Engineer: The target is a bacterial DUF3791 domain-containing protein.

Target sequence: MTNEMKFFLFLIERYAAAKDRLTGDVLREWDERGVTQRIFNNYETYHQERLENAFEDIDSLLTTGRHAW

Starting minibinder: MKKKKSDEEEKSAVKLFTLQIALFVLAKKLGIDEKKVEEIAELIANQSLKKLKKLVPLLFKFLKEIDKKGKGGNEDAAEELLESIKEIIKDD

Here is the predicted structure of the unmutated complex.
């Protein structure tokens, strides 16, 4: 399993925990909103950021379709 | 020279990616061996978009059920998942 995939699985788990949601429900929402691949492809940025900053960007993608930063 | 069938292939790739993520999450929760995970991934990799669209809610159902049960019955859950996937693939 690649470092990108390992990080992505960590990221979605931590995001779900931060939102007090099940990981499966978060993945379902990301799939329905069409942002899952975009989040995965942002590995180079997200793995270098504080998780809280990554979560802010993910929330922006979900609400506006655009990166927060 | 390669020409991609554009829209349907892209939609299939998106659904396959979602299925791969869901499968890895399930495998972690169920304790499924990486070799078995690869086997399941190969089974779904060549399916039509119609079948991929059916597989997505199936995997999410399993994700939800596993979160409710915790760790009990992991061997049974893994086999049930595989059989359910085969059933959808077999159905035309």
């Amino acid at each position: 399993m690649t470092n990108e995939m390992k990080f992505f699985l960590f990221l979605i788990e931590r995001y779900a925990a931060a939102k007090d949601r099940l990981t499966g429900d978060v993945l379902r929402e990301w799939d329905e909103r069409g942002v899952t691949q975009r989040i995965f492809n942002n590995y180079e940025t997200y793995h270098q950021e504080r998780l809280e900053n990554a979560f802010e960007d993910i929330d922006s993608l979900l609400t506006t379709g655009r990166h927060a930063w | 020279m390669k020409k991609k069938k554009s829209d349907e292939e892209e939609k299939s790739a998106v659904k396959l990616f979602t299925l791969q993520i869901a499968l890895f999450v399930l495998a972690k929760k169920l304790g499924i061996d990486e070799k078995k995970v690869e086997e399941i991934a190969e089974l779904i990799a060549n399916q039509s978009l119609k079948k991929l669209k059916k597989l997505v809610p199936l995997l999410f159902k399993f994700l939800k059920e596993i979160d409710k049960k915790g760790k009990g019955g992991n061997e049974d859950a893994a086999e049930e998942l595989l059989e359910s996937i085969k059933e959808i693939i077999k159905d035309d």

Analyst: All structures and outcomes here are computed, with nothing measured in a lab.

Engineer: What happens with glutamine in place of the binder's Phe17, isoleucine in place of Ala22 and histidine in place of Leu63?

Analyst: Computed binding goes down, so the starting design stays. Gln17 hydrogen-bonds to target Gln37 but loses target Thr36, Ile22 settles against target Leu27, and His63 keeps target Gly24. Binder Thr18 also loses its hydrogen bond to target Asp31, which may contribute.

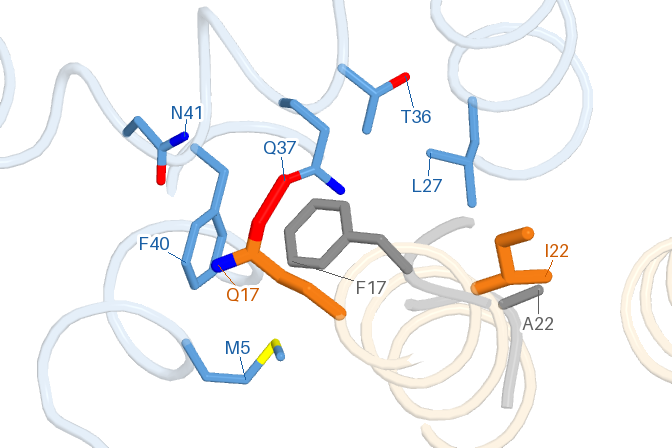
Gln17 and Ile22 near target Leu27, Gln37 and Phe40, with old side chains gray, new ones orange and target residues blue. Each close-up shows one of several predicted models, with close polar atoms joined by dashes; the text goes by what most predictions agree on, which may be fewer bonds.

Engineer: And aspartate in place of Glu34, histidine in place of Phe60 and valine in place of Leu63?

Analyst: The calculation strongly disfavors them and cannot place the binder reliably. In helix 3, Phe60 lay against target Leu27 and Arg28, and Leu63 against target Gly24, so lost nonpolar surface is a plausible cause.

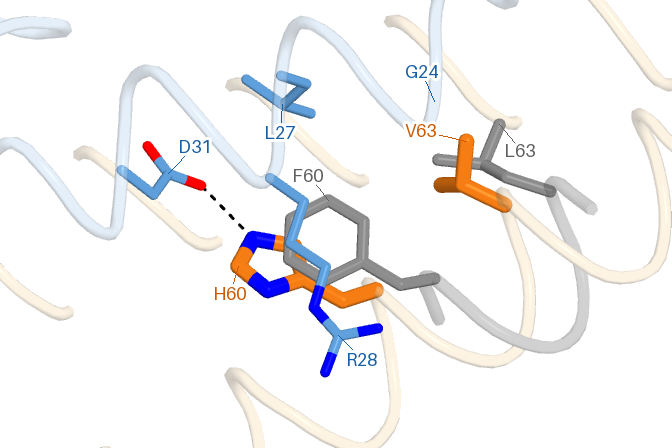
His60 and Val63 with target Gly24, Leu27 and Arg28.

Engineer: What about methionine in place of Ile21, glutamine in place of Phe60 and tyrosine in place of Lys64?

Analyst: That is a far poorer predicted binder. Positions 21 and 60 both lose target Leu27, perhaps leaving this hydrophobic residue uncovered. Tyr64 meets target Leu22 but gives up lysine's salt bridge to target Asp25.

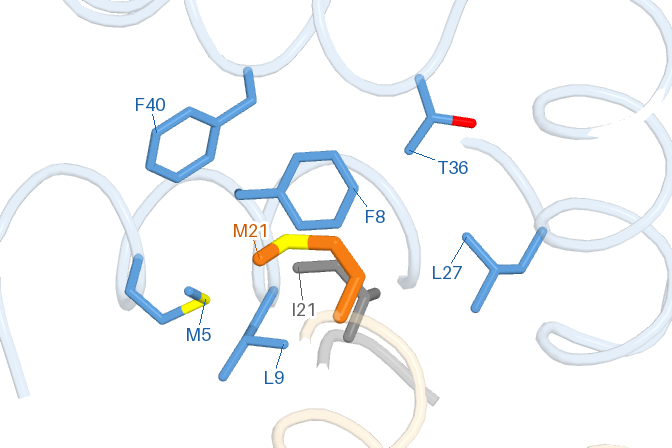
Met21 with target Met5, Phe8 and Leu27.

Engineer: How does leucine in place of Asp67 fare alone?

Analyst: It is computed to be unfavorable. This helix 3 position keeps target Leu22 and adds target Thr23, so the contacts don't explain the drop.

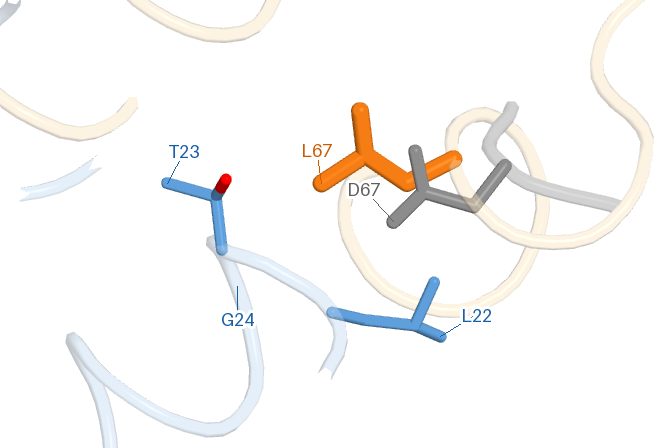
Leu67 with target Leu22 and Thr23.

Engineer: And aspartate in place of Phe24, valine in place of Lys28 and tyrosine in place of Phe60?

Analyst: Computed binding falls sharply. In helix 1, Phe24 covered target Met1, Met5 and Leu9, whereas Asp24 reaches only Met5 and probably suits that greasy patch badly. Salt bridges from binder Lys28 to target Glu13 and binder Lys64 to target Asp25 also vanish, although Tyr60 gains a hydrogen bond to target Asp31.

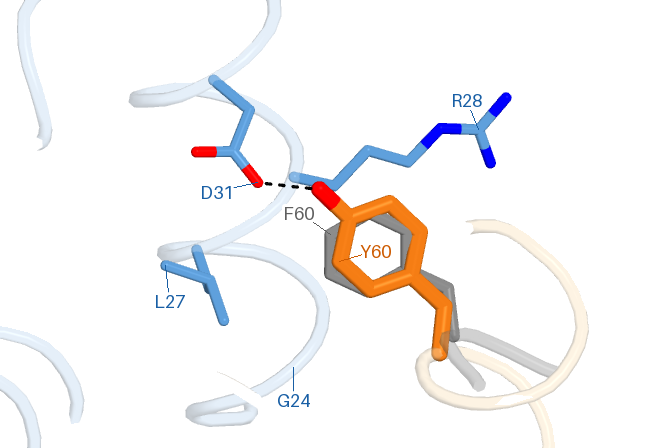
Tyr60 with target Leu27, Arg28 and Asp31.

Engineer: What comes of proline in place of Ile21, aspartate in place of Val25 and aspartate in place of Glu34?

Analyst: They are predicted to be highly deleterious, leaving the binding geometry uncertain. Ile21 sat against target Met5, Phe8 and Leu27, and Val25 against target Thr23. Proline may distort helix 1, and Asp25 in the binder may bury a charge.

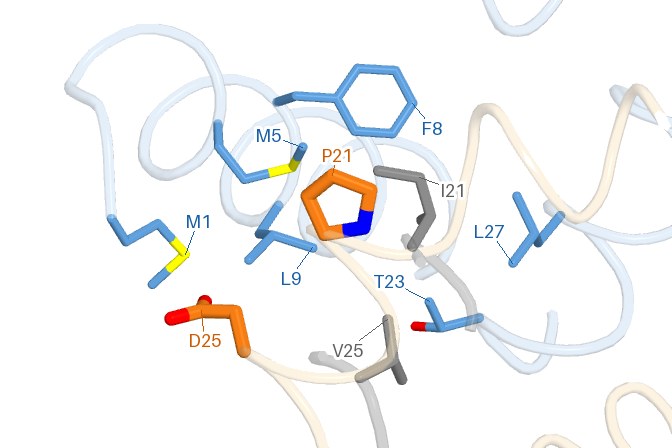
Binder Pro21 and Asp25, overlaid on the earlier pose, with target Met5, Thr23 and Leu27.

Engineer: Next, alanine in place of Lys15, leucine in place of Phe60 and serine in place of Asp67?

Analyst: The calculation disfavors this set. Ala15 cannot keep the salt bridge to target Asp31, and Leu60 holds target Leu27 but loses target Arg28. Either loss could matter, while Ser67 still touches target Leu22.

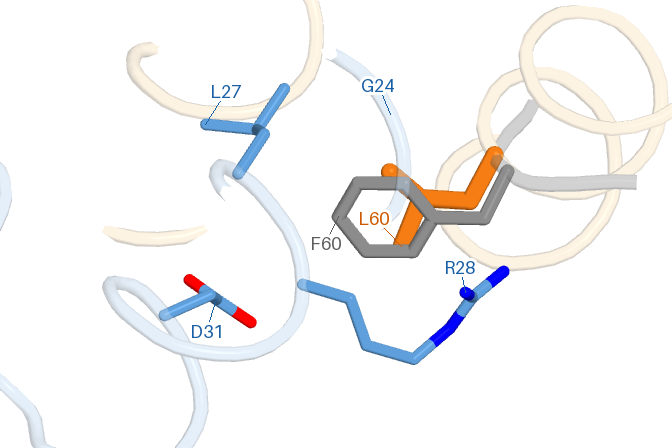
Leu60 with target Leu27 and Arg28.

Engineer: And alanine in place of Glu34, histidine in place of Phe60 and arginine in place of Lys64?

Analyst: Computed binding goes down, leaving the start as the best design so far. His60 keeps the ring's contacts and hydrogen-bonds to target Asp31, but binder Thr18 loses its own bond there. Arg64, though still positive, drops the salt bridge to target Asp25.

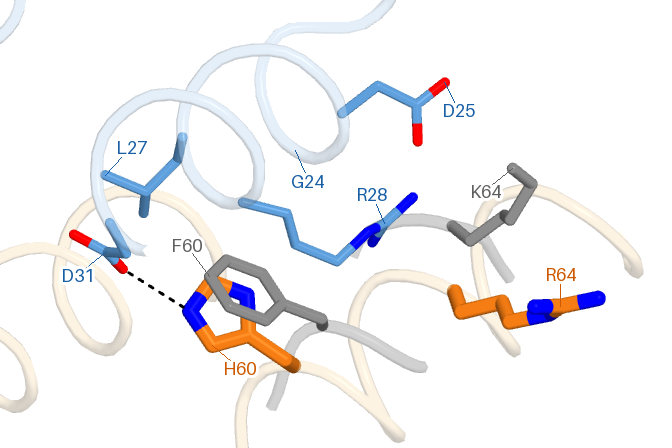
His60 and Arg64 with target Asp25, Arg28 and Asp31.

Engineer: What does leucine in place of Phe17 do?

Analyst: It is predicted to be beneficial and is carried forward. Leu17 touches target Thr36, Gln37 and Phe40 just as phenylalanine did. The smaller hydrophobe may fit more comfortably, though the contacts show no reason.

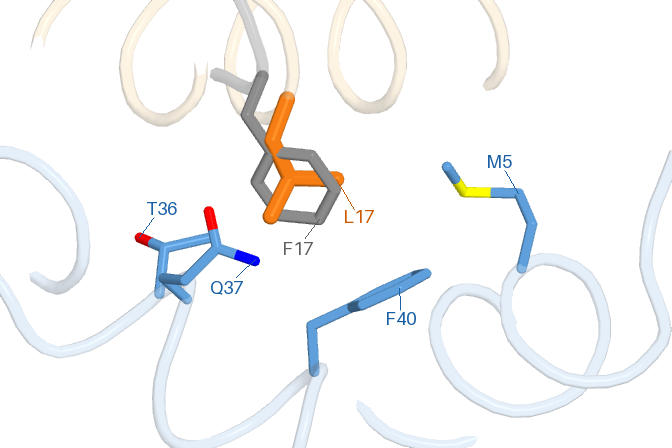
Leu17 with target Thr36, Gln37 and Phe40.

Engineer: On that design, what about tyrosine in place of Phe24?

Analyst: The mutation is predicted to be about neutral, so Phe24 stays. Either ring covers target Met1, Met5 and Leu9, and the hydroxyl seems to add little.

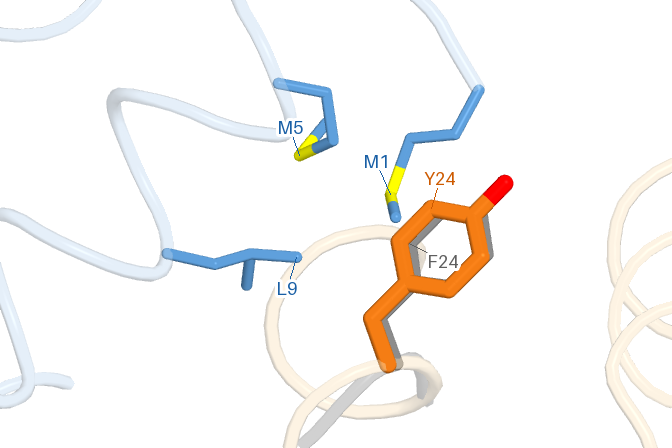
Tyr24 with target Met1, Met5 and Leu9.

Engineer: And glutamine in place of Val14, isoleucine in place of Val25 and aspartate in place of Lys64?

Analyst: Computed binding goes up, and all three join the best design so far. Asp64 forms a salt bridge to target Arg28, despite lying near the like charge of target Asp25, lysine's former partner. Ile25 keeps target Thr23, and position 14 still only grazes target Gln37. No single mutation can take the credit.

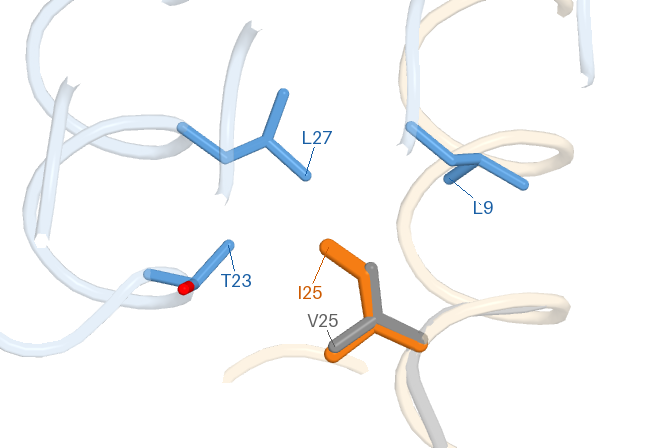
Ile25 with target Leu9, Thr23 and Leu27.

Engineer: How about methionine in place of Phe60?

Analyst: It gives a poorer predicted binder. Met60 still reaches target Leu27 and Arg28, and binder Ile25 even gains target Leu9. Lost contacts don't explain it, but a flat, rigid ring may fit better than a flexible chain.

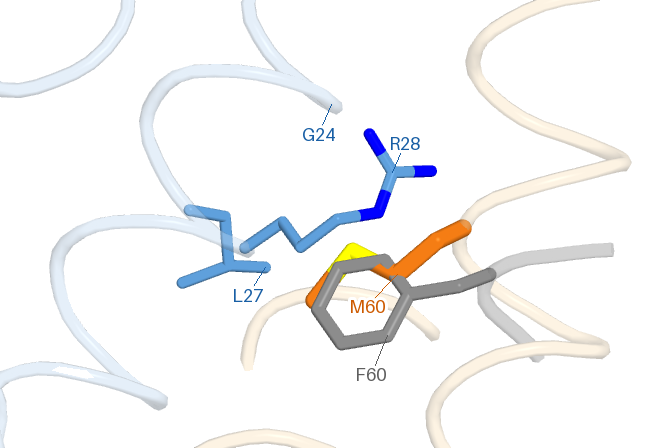
Met60 with target Leu27 and Arg28.

Engineer: And valine in place of Ile21?

Analyst: Computed binding is essentially unchanged, so Ile21 stays. The shorter branched side chain still reaches target Met5, Phe8 and Leu27. Binder Gln14 gains a hydrogen bond to the backbone of target Asp31, without evident benefit.

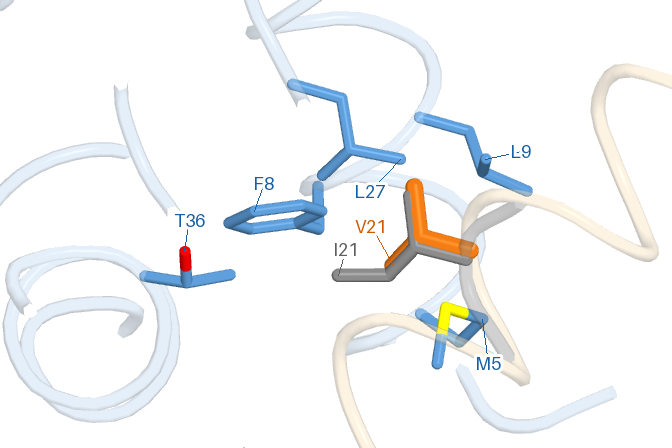
Val21 with target Met5, Phe8 and Leu27.

Engineer: What about lysine in place of Ile21, leucine in place of Phe24 and lysine in place of Leu63?

Analyst: This trial is computed to be very unfavorable, and no dependable complex emerges. Lys21 would bring a charge among target Met5, Phe8 and Leu27, a likely problem, though losing the ring at position 24 could also count.

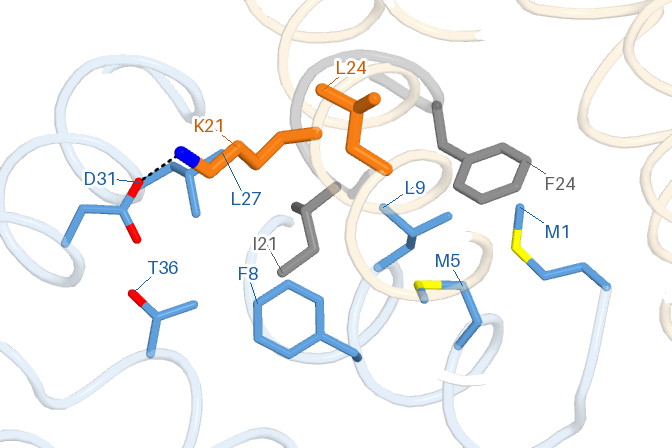
Lys21 and Leu24 with target Met5, Phe8 and Leu9.

Engineer: And leucine in place of Ala13, isoleucine in place of Thr18 and serine in place of Phe60?

Analyst: Computed binding drops steeply. Ile18 adds target Thr36 but lacks the hydroxyl that bonded to target Asp31. Little Ser60 loses target Leu27 and only brushes target Arg28, while Leu13 stays peripheral.

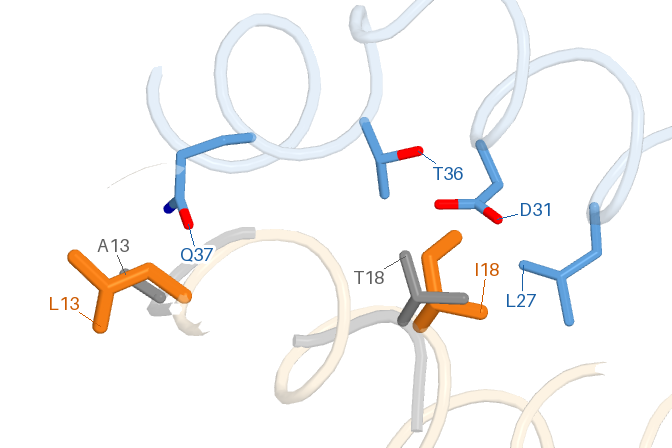
Ile18 and Leu13 with target Asp31, Thr36 and Gln37.

Engineer: What follows from valine in place of Ile21, isoleucine in place of Lys36 and lysine in place of Gly72?

Analyst: The calculation favors them, and all three are kept. Val21 retains isoleucine's partners, and neither Ile36 in helix 2 nor Lys72 in a loop steadily touches the target. However, binder Glu38 now hydrogen-bonds to the backbone of target Met1, and binder Lys68 meets target Leu22 and forms a salt bridge with target Asp25. Since Val21 alone was neutral, the other mutations may act indirectly.

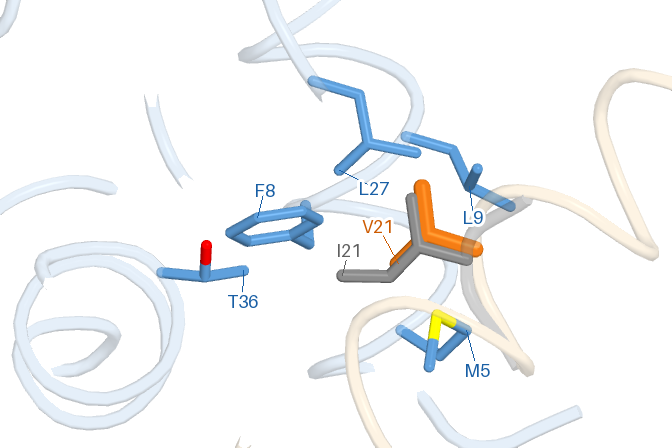
Val21 with target Met5, Phe8 and Leu27.

Engineer: Then valine in place of Thr18, alanine in place of Val21 and alanine in place of Lys68?

Analyst: They are predicted to be deleterious. Val18 forfeits the hydrogen bond to target Asp31, Ala21 no longer reaches target Met5, and Ala68 loses target Leu22 and Asp25. Any of these could contribute.

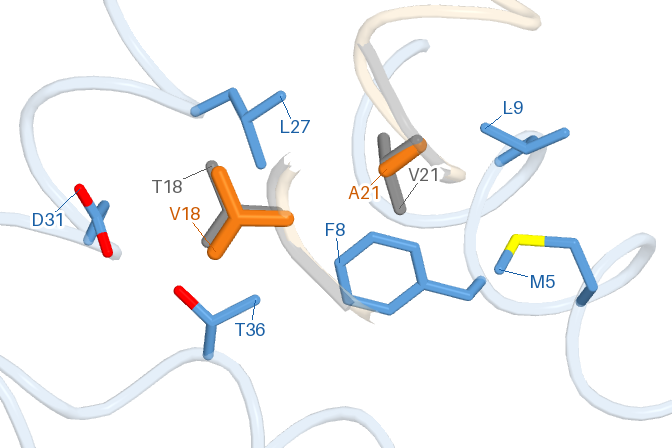
Ala21 and Val18 with target Met5, Leu27 and Asp31.

Engineer: And isoleucine in place of Glu34, tryptophan in place of Glu38 and glutamate in place of Phe60?

Analyst: The result is a much poorer predicted binder, with no trustworthy placement. Both helix 2 glutamates had contacted target Met1, where tryptophan may be too bulky, and Glu60 would set a charge against target Leu27.

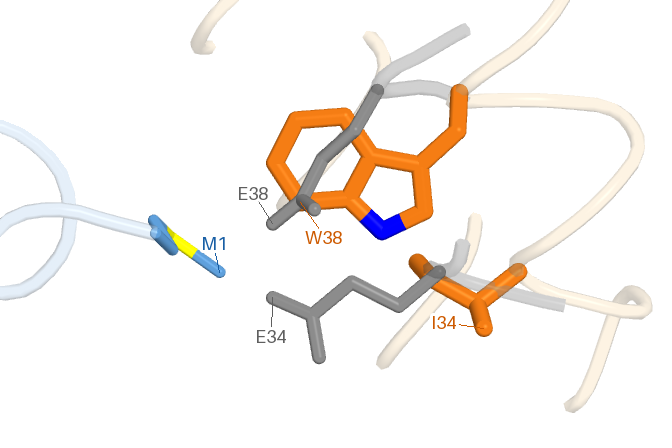
Trp38 and Ile34, overlaid on the earlier pose, with target Met1.

Engineer: Which design is best overall?

Analyst: The one carrying Gln14, Leu17, Val21, Ile25, Ile36, Asp64 and Lys72. It is a far better predicted binder than the start, with a confidently modelled interface.

Final sequence: MKKKKSDEEEKSAQKLLTLQVALFILAKKLGIDEKIVEEIAELIANQSLKKLKKLVPLLFKFLDEIDKKGKKGNEDAAEELLESIKEIIKDD

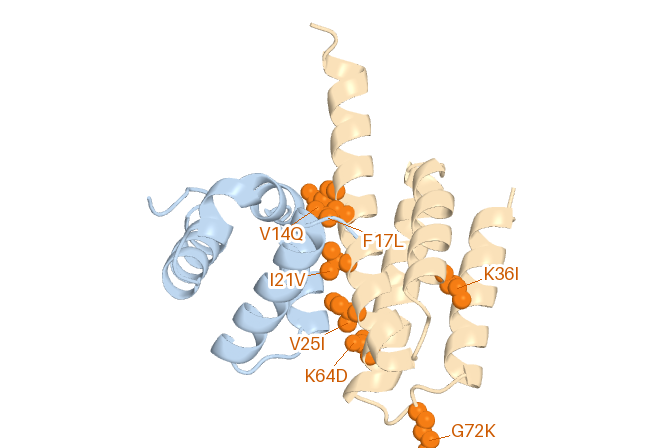
The final complex, target pale blue and binder pale orange, with side chains that differ from the start as orange spheres.

Engineer: What does this target want from a binder?

Analyst: The predictions favor a hydrophobic face on helix 1: leucine at 17 against target Phe40, valine or isoleucine at 21 against target Met5, Phe8 and Leu27, and an aromatic ring at 24 over target Met1, Met5 and Leu9. On helix 3 they favor phenylalanine at 60. Every variant replacing it fared worse, although only methionine was tried alone.

Around that core, the favored design pairs binder Lys15 and Thr18 with target Asp31, binder Asp64 with target Arg28, binder Lys68 with target Asp25, and binder Glu38 with the backbone of target Met1. The predictions argue against leucine at 67 and, on evidence from combined mutations only, against charge or proline in the hydrophobic face and against removing the hydroxyl at 18.